# Mutating a nanobody against HypA

HypA is a bacterial maturation factor that helps deliver nickel to hydrogenases. The site considered here pairs a helical face with the exposed edge of a neighboring strand.

The target sequence: MHEWSLASDFIARIEEEAKQRGASKITNINLKIGSLSGVSVEAFKFAFSVGIKESIISEDALKIEEISAVSKCSDCDKEFSDTMGLDACPYCGSYSKKLVSGNEMFAVSFEMEEKDV

The starting nanobody: QVQLQESGGGLVQAGGSLRLSCAASGSLTDDTDFDWDRQAPGKQRELVATITSGGSTDYADSVKGRFTISRDNAKNTVYLQMNSLKPEDTAVYYCNARPRINPLLVFHYWGQGTQVTVSS

Co-folded model of the target and the binder:
Amino acid sequence: MHEWSLASDFIARIEEEAKQRGASKITNINLKIGSLSGVSVEAFKFAFSVGIKESIISEDALKIEEISAVSKCSDCDKEFSDTMGLDACPYCGSYSKKLVSGNEMFAVSFEMEEKDV
Amino acid sequence: QVQLQESGGGLVQAGGSLRLSCAASGSLTDDTDFDWDRQAPGKQRELVATITSGGSTDYADSVKGRFTISRDNAKNTVYLQMNSLKPEDTAVYYCNARPRINPLLVFHYWGQGTQVTVSS
């Protein structure tokens, strides 16, 4: 249900932007999904595919990149890959860190065709 | 769709100041954060400053004390005041908007950038 609600919100936002621009079709959607987002990519893809039936979103529009979370060490200021969110800084061993990225989904870009009059 | 237009870049001598503006239009949400990034020739794009929807700010160490990010919600405009400029601040500066749609979903929009050149 989580991925269904998430896909619905995603589709609604894209369609609203398409409406505001007078678009007739959406052809490329670039989405990054972080390793710490808790999102099942397969469940999201399925929910998305169902949600776009009879939409202006093309069947093959969605492109997903799965990305590892990145943290920044508070003691030495170096960034490191922290896919599970549990790692110590590999450079100094500190657990004092801040998450930089990888806990969300990011809609990075999408392309649309405008209506022909 | 969100559109971002940067302005205020140019050529300035070291020690000088510039104020960048980013006019935002389109479907923003009340929960929208803004960033300024920069990319110098041959370098990776780096975060310069961020301002949250709540008004909290954060800065890269290289610009702390010299740069100030601010926002005017009535005009949908974000500013970067850049003081005590150095040649190493030379870069294309990009405005970013990150409207949050729900707790997990963020849209990310970039402007086309404005060139800042600092001569010695």

Residues are numbered sequentially along each chain, without an antibody numbering scheme. All structures and effects on binding are computed, and none has been tested experimentally.

The nanobody's CDR3 loop pairs its backbone with the target strand at Met105 and Ala107, while its side chains reach the helical face around Phe10 and Arg13. Each design is built from, and compared with, the best one so far: the parent. Mutations always refer to the nanobody.

## S27R/V106Y/H108M

What happens when one CDR1 and two CDR3 residues change together? The design is expected to be a stronger binder and becomes the parent. Arg27 keeps serine's backbone hydrogen bond to HypA's Arg13 and, despite that nearby positive charge, adds a salt bridge to the target's Glu16. In CDR3, Tyr106 reaches the target's Glu104 as well as Phe106, and Met108 also settles against Phe106. Strand pairing persists, although framework Trp110 leaves HypA's Val108. Any of the three mutations could be responsible for the gain.

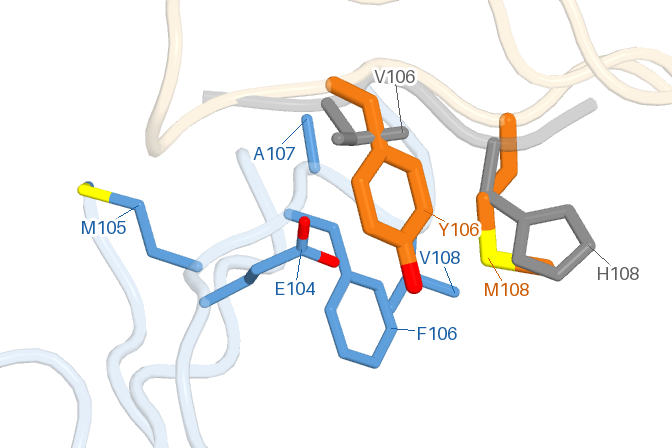
V106Y and H108M beside HypA's Glu104 to Val108, with old side chains gray, new ones orange and target residues blue. Dashes in these pictures mark polar contacts in a single prediction; some don't hold up in repeat predictions, and the text doesn't count them.

## P99I/F107L/Y109E

How does CDR3 respond to these three mutations? They are predicted to be strongly deleterious, and the design has no reliable pose. In the parent, Pro99 only grazes HypA, but Phe107 nestles among the target's Phe10, Arg13, Ile14, Ala107 and Phe110, and Tyr109 hydrogen bonds to its Arg13 and Glu17. Leucine may underfill that hollow, and glutamate may repel Glu17.

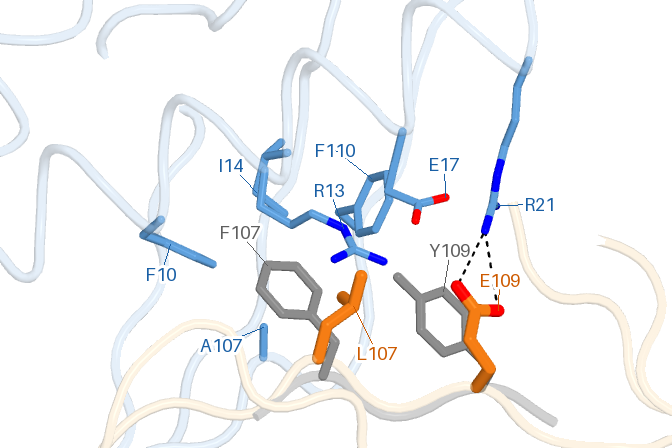
F107L and Y109E with HypA's Phe10, Arg13, Ile14, Glu17 and Phe110.

## I101P

Does proline suit this CDR3 position? The design is a much poorer predicted binder and cannot be placed with confidence. The parent's Ile101 rests against HypA's Arg13, whose long stem offers a nonpolar surface. Proline may cover that surface less well, and it also restricts the backbone.

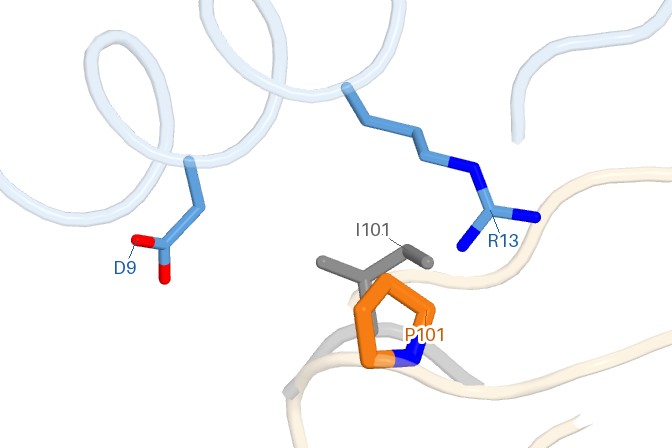
I101P near HypA's Asp9 and Arg13.

## N102G/Y106W/F107I

What comes of shrinking two CDR3 side chains and enlarging another? The result is far inferior by the score, with its pose unresolved. Glycine cannot make Asn102's side-chain hydrogen bond to HypA's Asp9, tryptophan adds bulk over the strand, and isoleucine replaces the flat ring of the nanobody's Phe107. Their effects cannot be separated here.

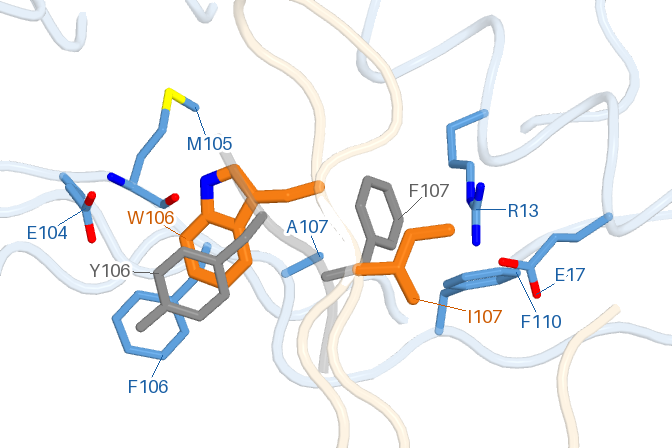
Y106W and F107I overlaid on the parent's pose, with HypA's Arg13, Glu104, Phe106 and Phe110.

## R100K

Can one positive residue stand in for another? This swap is predicted to be highly deleterious. Lys100 in CDR3 forms a salt bridge with HypA's Glu104 just as arginine does, so the contacts do not explain the drop. Arginine's broad, flat tip may matter beyond its charge.

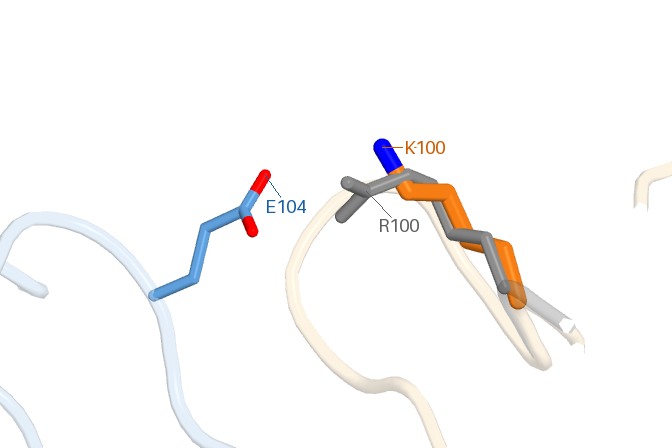
R100K beside HypA's Glu104.

## L104I/F107L/Y109D

How do two nonpolar swaps and a new acid fare in CDR3? The design is expected to be a far weaker binder, and its placement is uncertain. The parent's Leu104 touches HypA's His2 and Leu6 and pairs its backbone with the target's Met105. Isoleucine branches closer to the backbone and may fit differently, but the nanobody also gives up the rings of Phe107 and Tyr109.

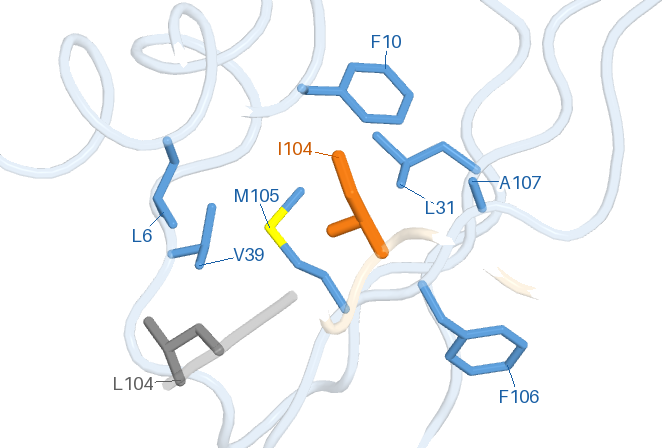
L104I overlaid on the parent's pose, near HypA's Leu6, Phe10 and Met105.

## R100N/I101W/Y109E

What if CDR3 loses a positive charge and gains a large ring and an acid? The combination is far inferior by the score and yields no dependable pose. Asn100 cannot form a salt bridge with HypA's Glu104, Trp101 may crowd its Arg13, and Glu109 could bring a like charge toward its Glu17.

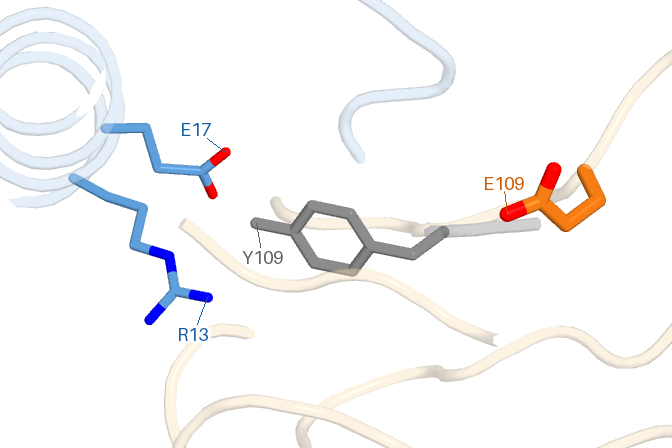
Y109E overlaid on the parent's pose, with HypA's Arg13 and Glu17.

## I101T

Is a smaller, polar side chain tolerated here? Threonine is predicted to be severely deleterious, leaving the binding mode undefined. It keeps isoleucine's branching but offers less hydrocarbon to HypA's Arg13. Together with the proline result, this suggests that nonpolar coverage matters at this CDR3 position.

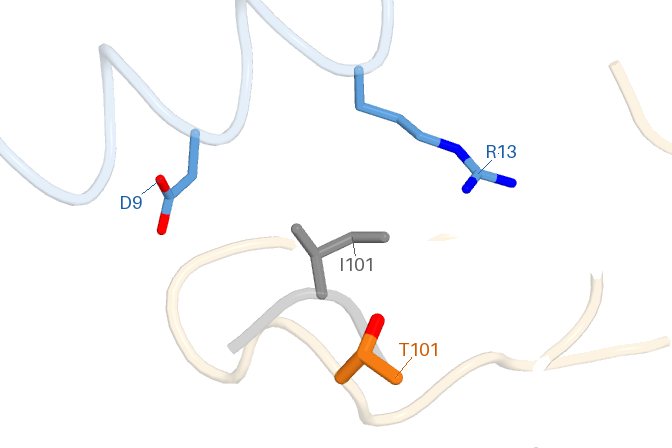
I101T overlaid on the parent's pose, near HypA's Asp9 and Arg13.

## R27Y/P99E/Y106F

What follows from trading a CDR1 base for a CDR3 acid while removing a hydroxyl? The design is a poorer predicted binder. Glu99 gains a salt bridge to HypA's Arg13, and phenylalanine at 106 keeps tyrosine's contacts. However, Tyr27 only brushes Arg13 and gives up the bridge to the target's Glu16. The nanobody's Arg100 also loses its bridge, and Tyr109 its hydrogen bond to HypA's Glu17. These losses may outweigh the new pairing.

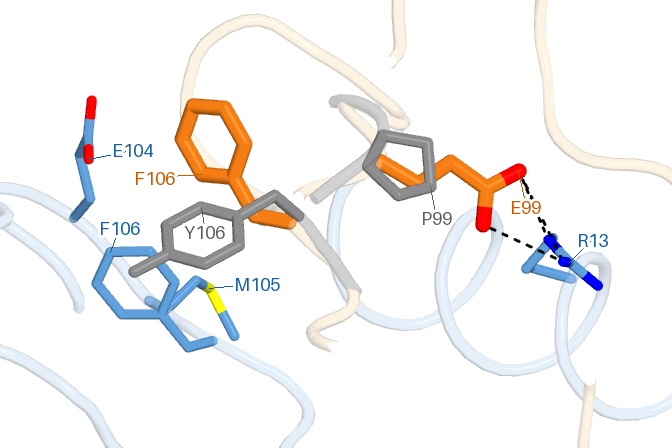
Y106F and P99E with HypA's Arg13, Glu104, Met105 and Phe106.

## Y106K

How does lysine compare with tyrosine on the paired strand? The design is expected to be a weaker binder. Lys106 retains the backbone bonds and touches HypA's Phe106, but no longer lies against its Glu104. Other contacts shift, with some gained along the strand and Arg27's backbone bond to the target's Arg13 lost. A flat ring probably covers this surface better than a flexible chain.

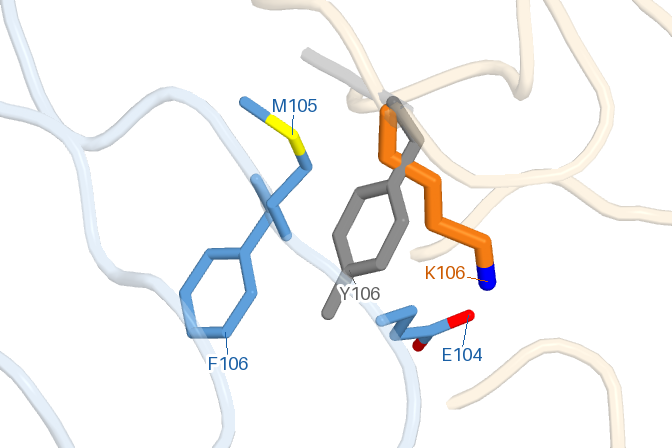
Y106K beside HypA's Glu104, Met105 and Phe106.

## N102L/L105M/Y106S

What does this redistribution of polar and nonpolar groups in CDR3 do? It is predicted to be strongly deleterious. Leu102 leans on HypA's Asp9 and Phe10 but forfeits the hydrogen bond to Asp9. Methionine at 105 keeps leucine's partners, while Ser106 falls short of the target's Glu104. The nanobody's Leu104 and Phe107 also lose touch with HypA's Leu6 and Phe10, respectively, suggesting a loosened loop.

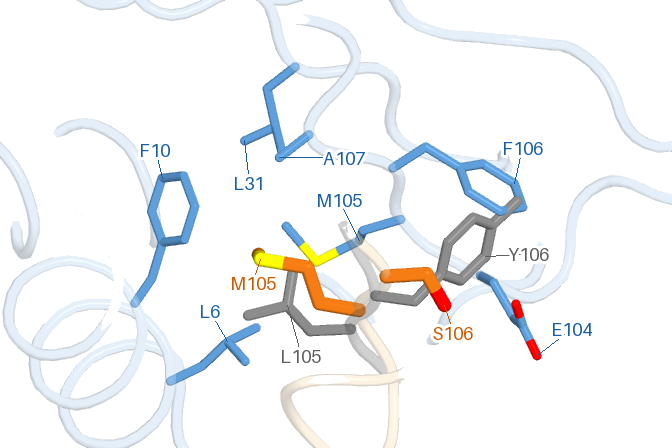
Y106S and L105M with HypA's Leu6, Phe10, Glu104, Met105 and Phe106.

## R27H/F107M/Y109T

Can histidine, methionine and threonine take over these positions? The design is far inferior by the score, and no convincing pose emerges. His27 in CDR1 is a doubtful salt-bridge partner for HypA's Glu16. In CDR3, Met107 lacks a ring to set beside the target's Phe10, and Thr109 is probably too short to span its Arg13 and Glu17.

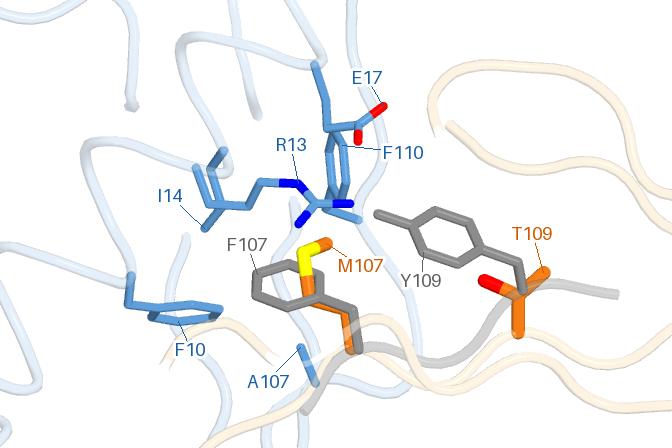
F107M and Y109T with HypA's Phe10, Arg13, Ile14, Glu17 and Phe110.

## L105Q

What about an amide in place of this CDR3 leucine? The design is a much poorer predicted binder, with no trustworthy placement. The parent's Leu105 sits against HypA's Phe10 and Met105. Glutamine would probably have to shed water in this oily patch without finding hydrogen-bond partners in return.

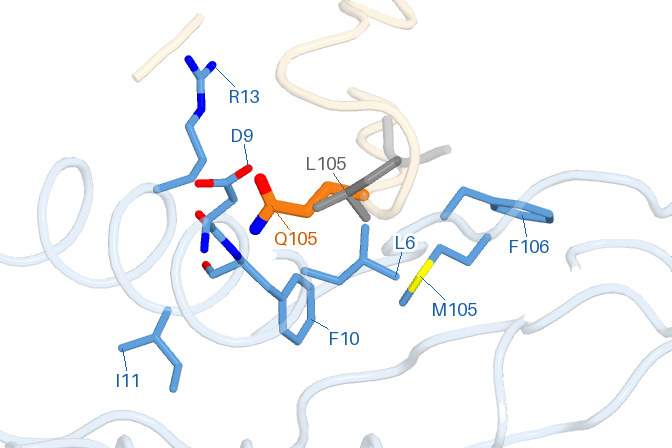
L105Q overlaid on the parent's pose, among HypA's Leu6, Phe10 and Met105.

## R100M

Will a long, uncharged side chain serve here? Methionine is predicted to be highly deleterious. It loses the salt bridge to HypA's Glu104 and makes no lasting target contact, although the nanobody's Asn102 newly touches HypA's Leu6. Since lysine keeps the bridge and fares similarly, something particular to arginine seems to matter.

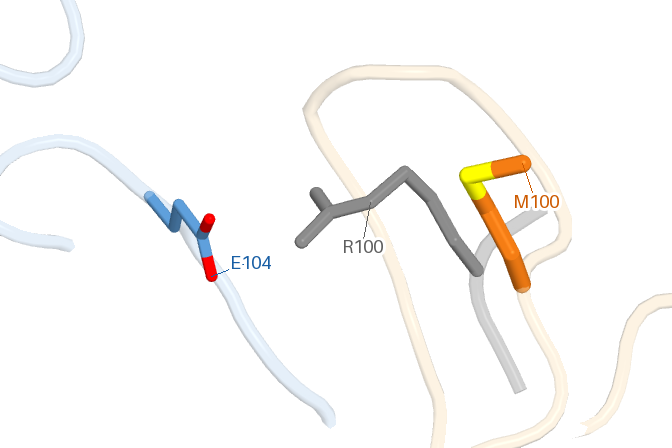
R100M near HypA's Glu104.

## R27Y/L104K/Y109N

How do a CDR1 ring and a CDR3 lysine and amide combine? The design is expected to be a far weaker binder, and its pose is indeterminate. Lys104 would bring a charge to the nonpolar patch at HypA's Leu6. Tyr27 cannot form a salt bridge with the target's Glu16, and Asn109 has less reach than tyrosine. Any of these could contribute.

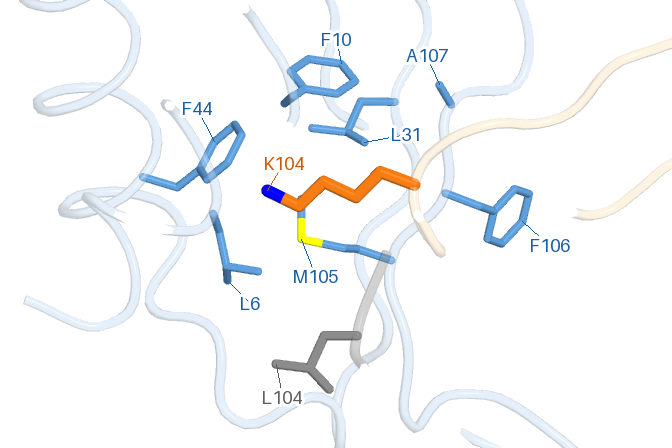
L104K overlaid on the parent's pose, near HypA's Leu6, Phe10 and Met105.

## R27S/D30G/Y106K

What happens when Y106K accompanies two CDR1 mutations? The design is inferior by the score. Lys106 now forms a salt bridge with HypA's Glu104, but Ser27 loses the bridge to the target's Glu16 and scarcely meets its Arg13. Neither aspartate nor glycine at 30 engages HypA consistently. A new charge pair does not guarantee a gain.

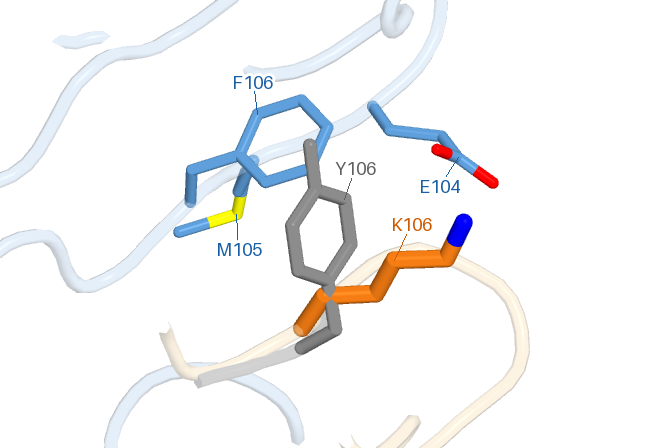
Y106K with HypA's Glu104, Met105 and Phe106.

## P99S

Does it matter if serine replaces this CDR3 proline? The mutation is predicted to be beneficial, and this design becomes the parent. Pro99 only grazes HypA's Arg13, and serine makes no persistent contact. Instead, the nanobody's N-terminus shifts: Gln1 moves its packing from the target's Arg21 to Ser109 and Phe110, and Val2 meets HypA's Glu17. The benefit seems indirect, perhaps arising from a freer backbone.

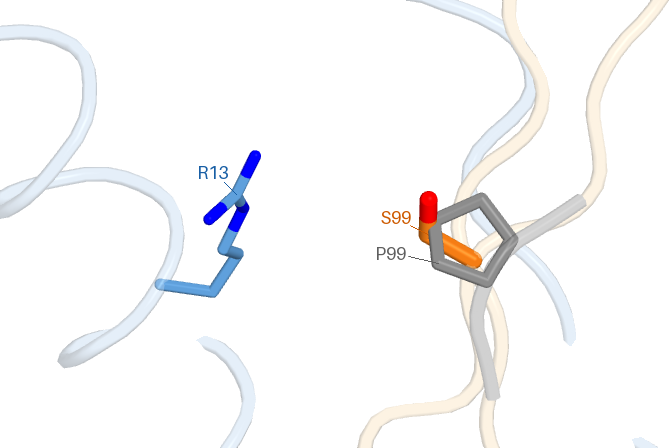
P99S near HypA's Arg13.

## I101L/P103Y/F107Y

How does CDR3 take an isomer swap and two tyrosines? The design is a far poorer predicted binder and lacks a credible pose. Leu101 reshapes the side chain lying on HypA's Asp9 and Arg13, and Tyr103 replaces a proline that scarcely touches the target but may shape the loop. Tyr107 could push a hydroxyl into a largely nonpolar hollow. No single cause can be picked out.

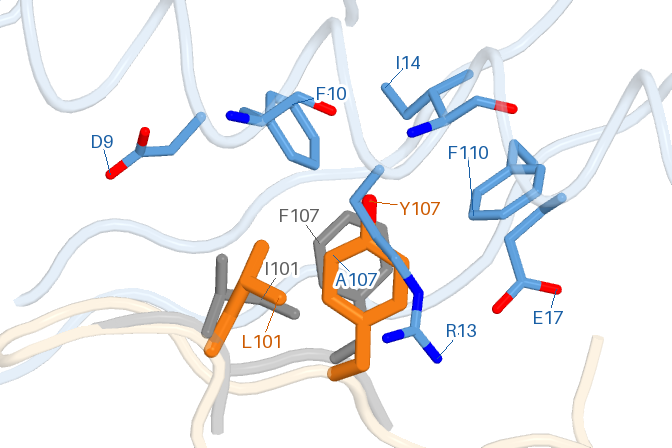
F107Y and I101L with HypA's Asp9, Phe10, Arg13, Ile14 and Phe110.

## N102G

What does glycine do here on its own? It is predicted to be severely deleterious, and the complex cannot be modeled reliably. Removing this CDR3 asparagine eliminates its hydrogen bond to HypA's Asp9 and may make the loop too flexible.

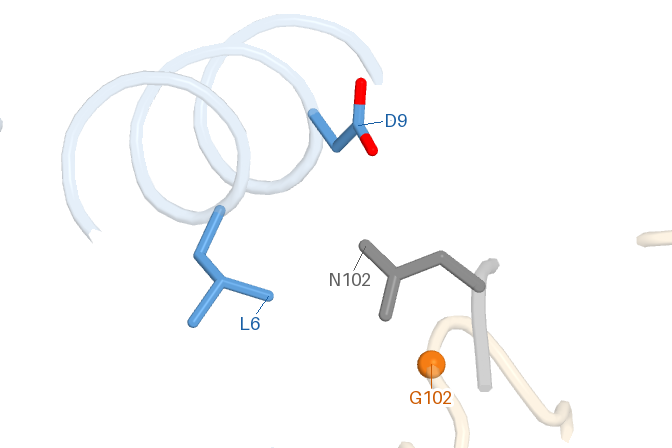
N102G overlaid on the parent's pose, near HypA's Leu6 and Asp9.

## The resulting nanobody

The best design carries S27R/P99S/V106Y/H108M. It is expected to be a much stronger binder than the start, although confidence in its modeled interface is only moderate.

Its sequence: QVQLQESGGGLVQAGGSLRLSCAASGRLTDDTDFDWDRQAPGKQRELVATITSGGSTDYADSVKGRFTISRDNAKNTVYLQMNSLKPEDTAVYYCNARSRINPLLYFMYWGQGTQVTVSS

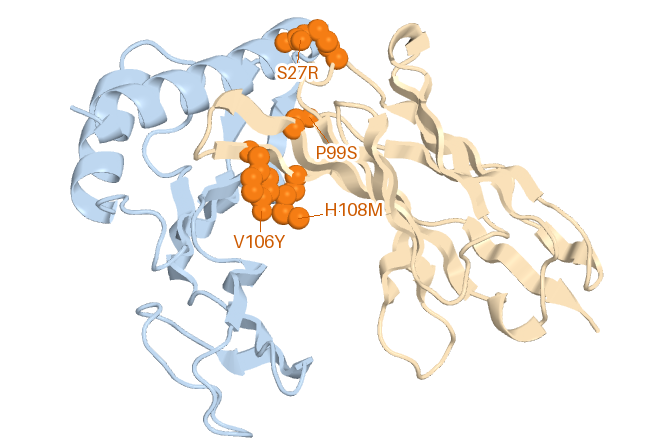
The final complex, with HypA pale blue, the nanobody pale orange and the side chains that differ from the start as orange spheres.

## What HypA wants from a binder

The predictions favor a CDR3 whose residues 104, 106 and 108 pair their backbones with HypA's Met105 and Ala107. Along that strand, tyrosine at 106 is preferred to lysine, and Met108 joins it against the target's Phe106.

Toward the helices, they favor nonpolar nanobody side chains: Ile101 on HypA's Arg13, Leu104 on its Leu6, and Leu105 and Phe107 around its Phe10. Polar partners complete the interface, with Arg100 meeting the target's Glu104, Asn102 its Asp9, Tyr109 its Arg13 and Glu17, and Arg27 its Glu16. Serine is preferred to proline at nanobody position 99. Positions 27, 104, 107, 108 and 109 change only alongside others, so their individual preferences are less certain.

The predictions argue against polar replacements for Ile101 or Leu105, proline at 101, glycine at 102, and replacing Arg100, even with lysine. They also discourage trading away established contacts for a new salt bridge.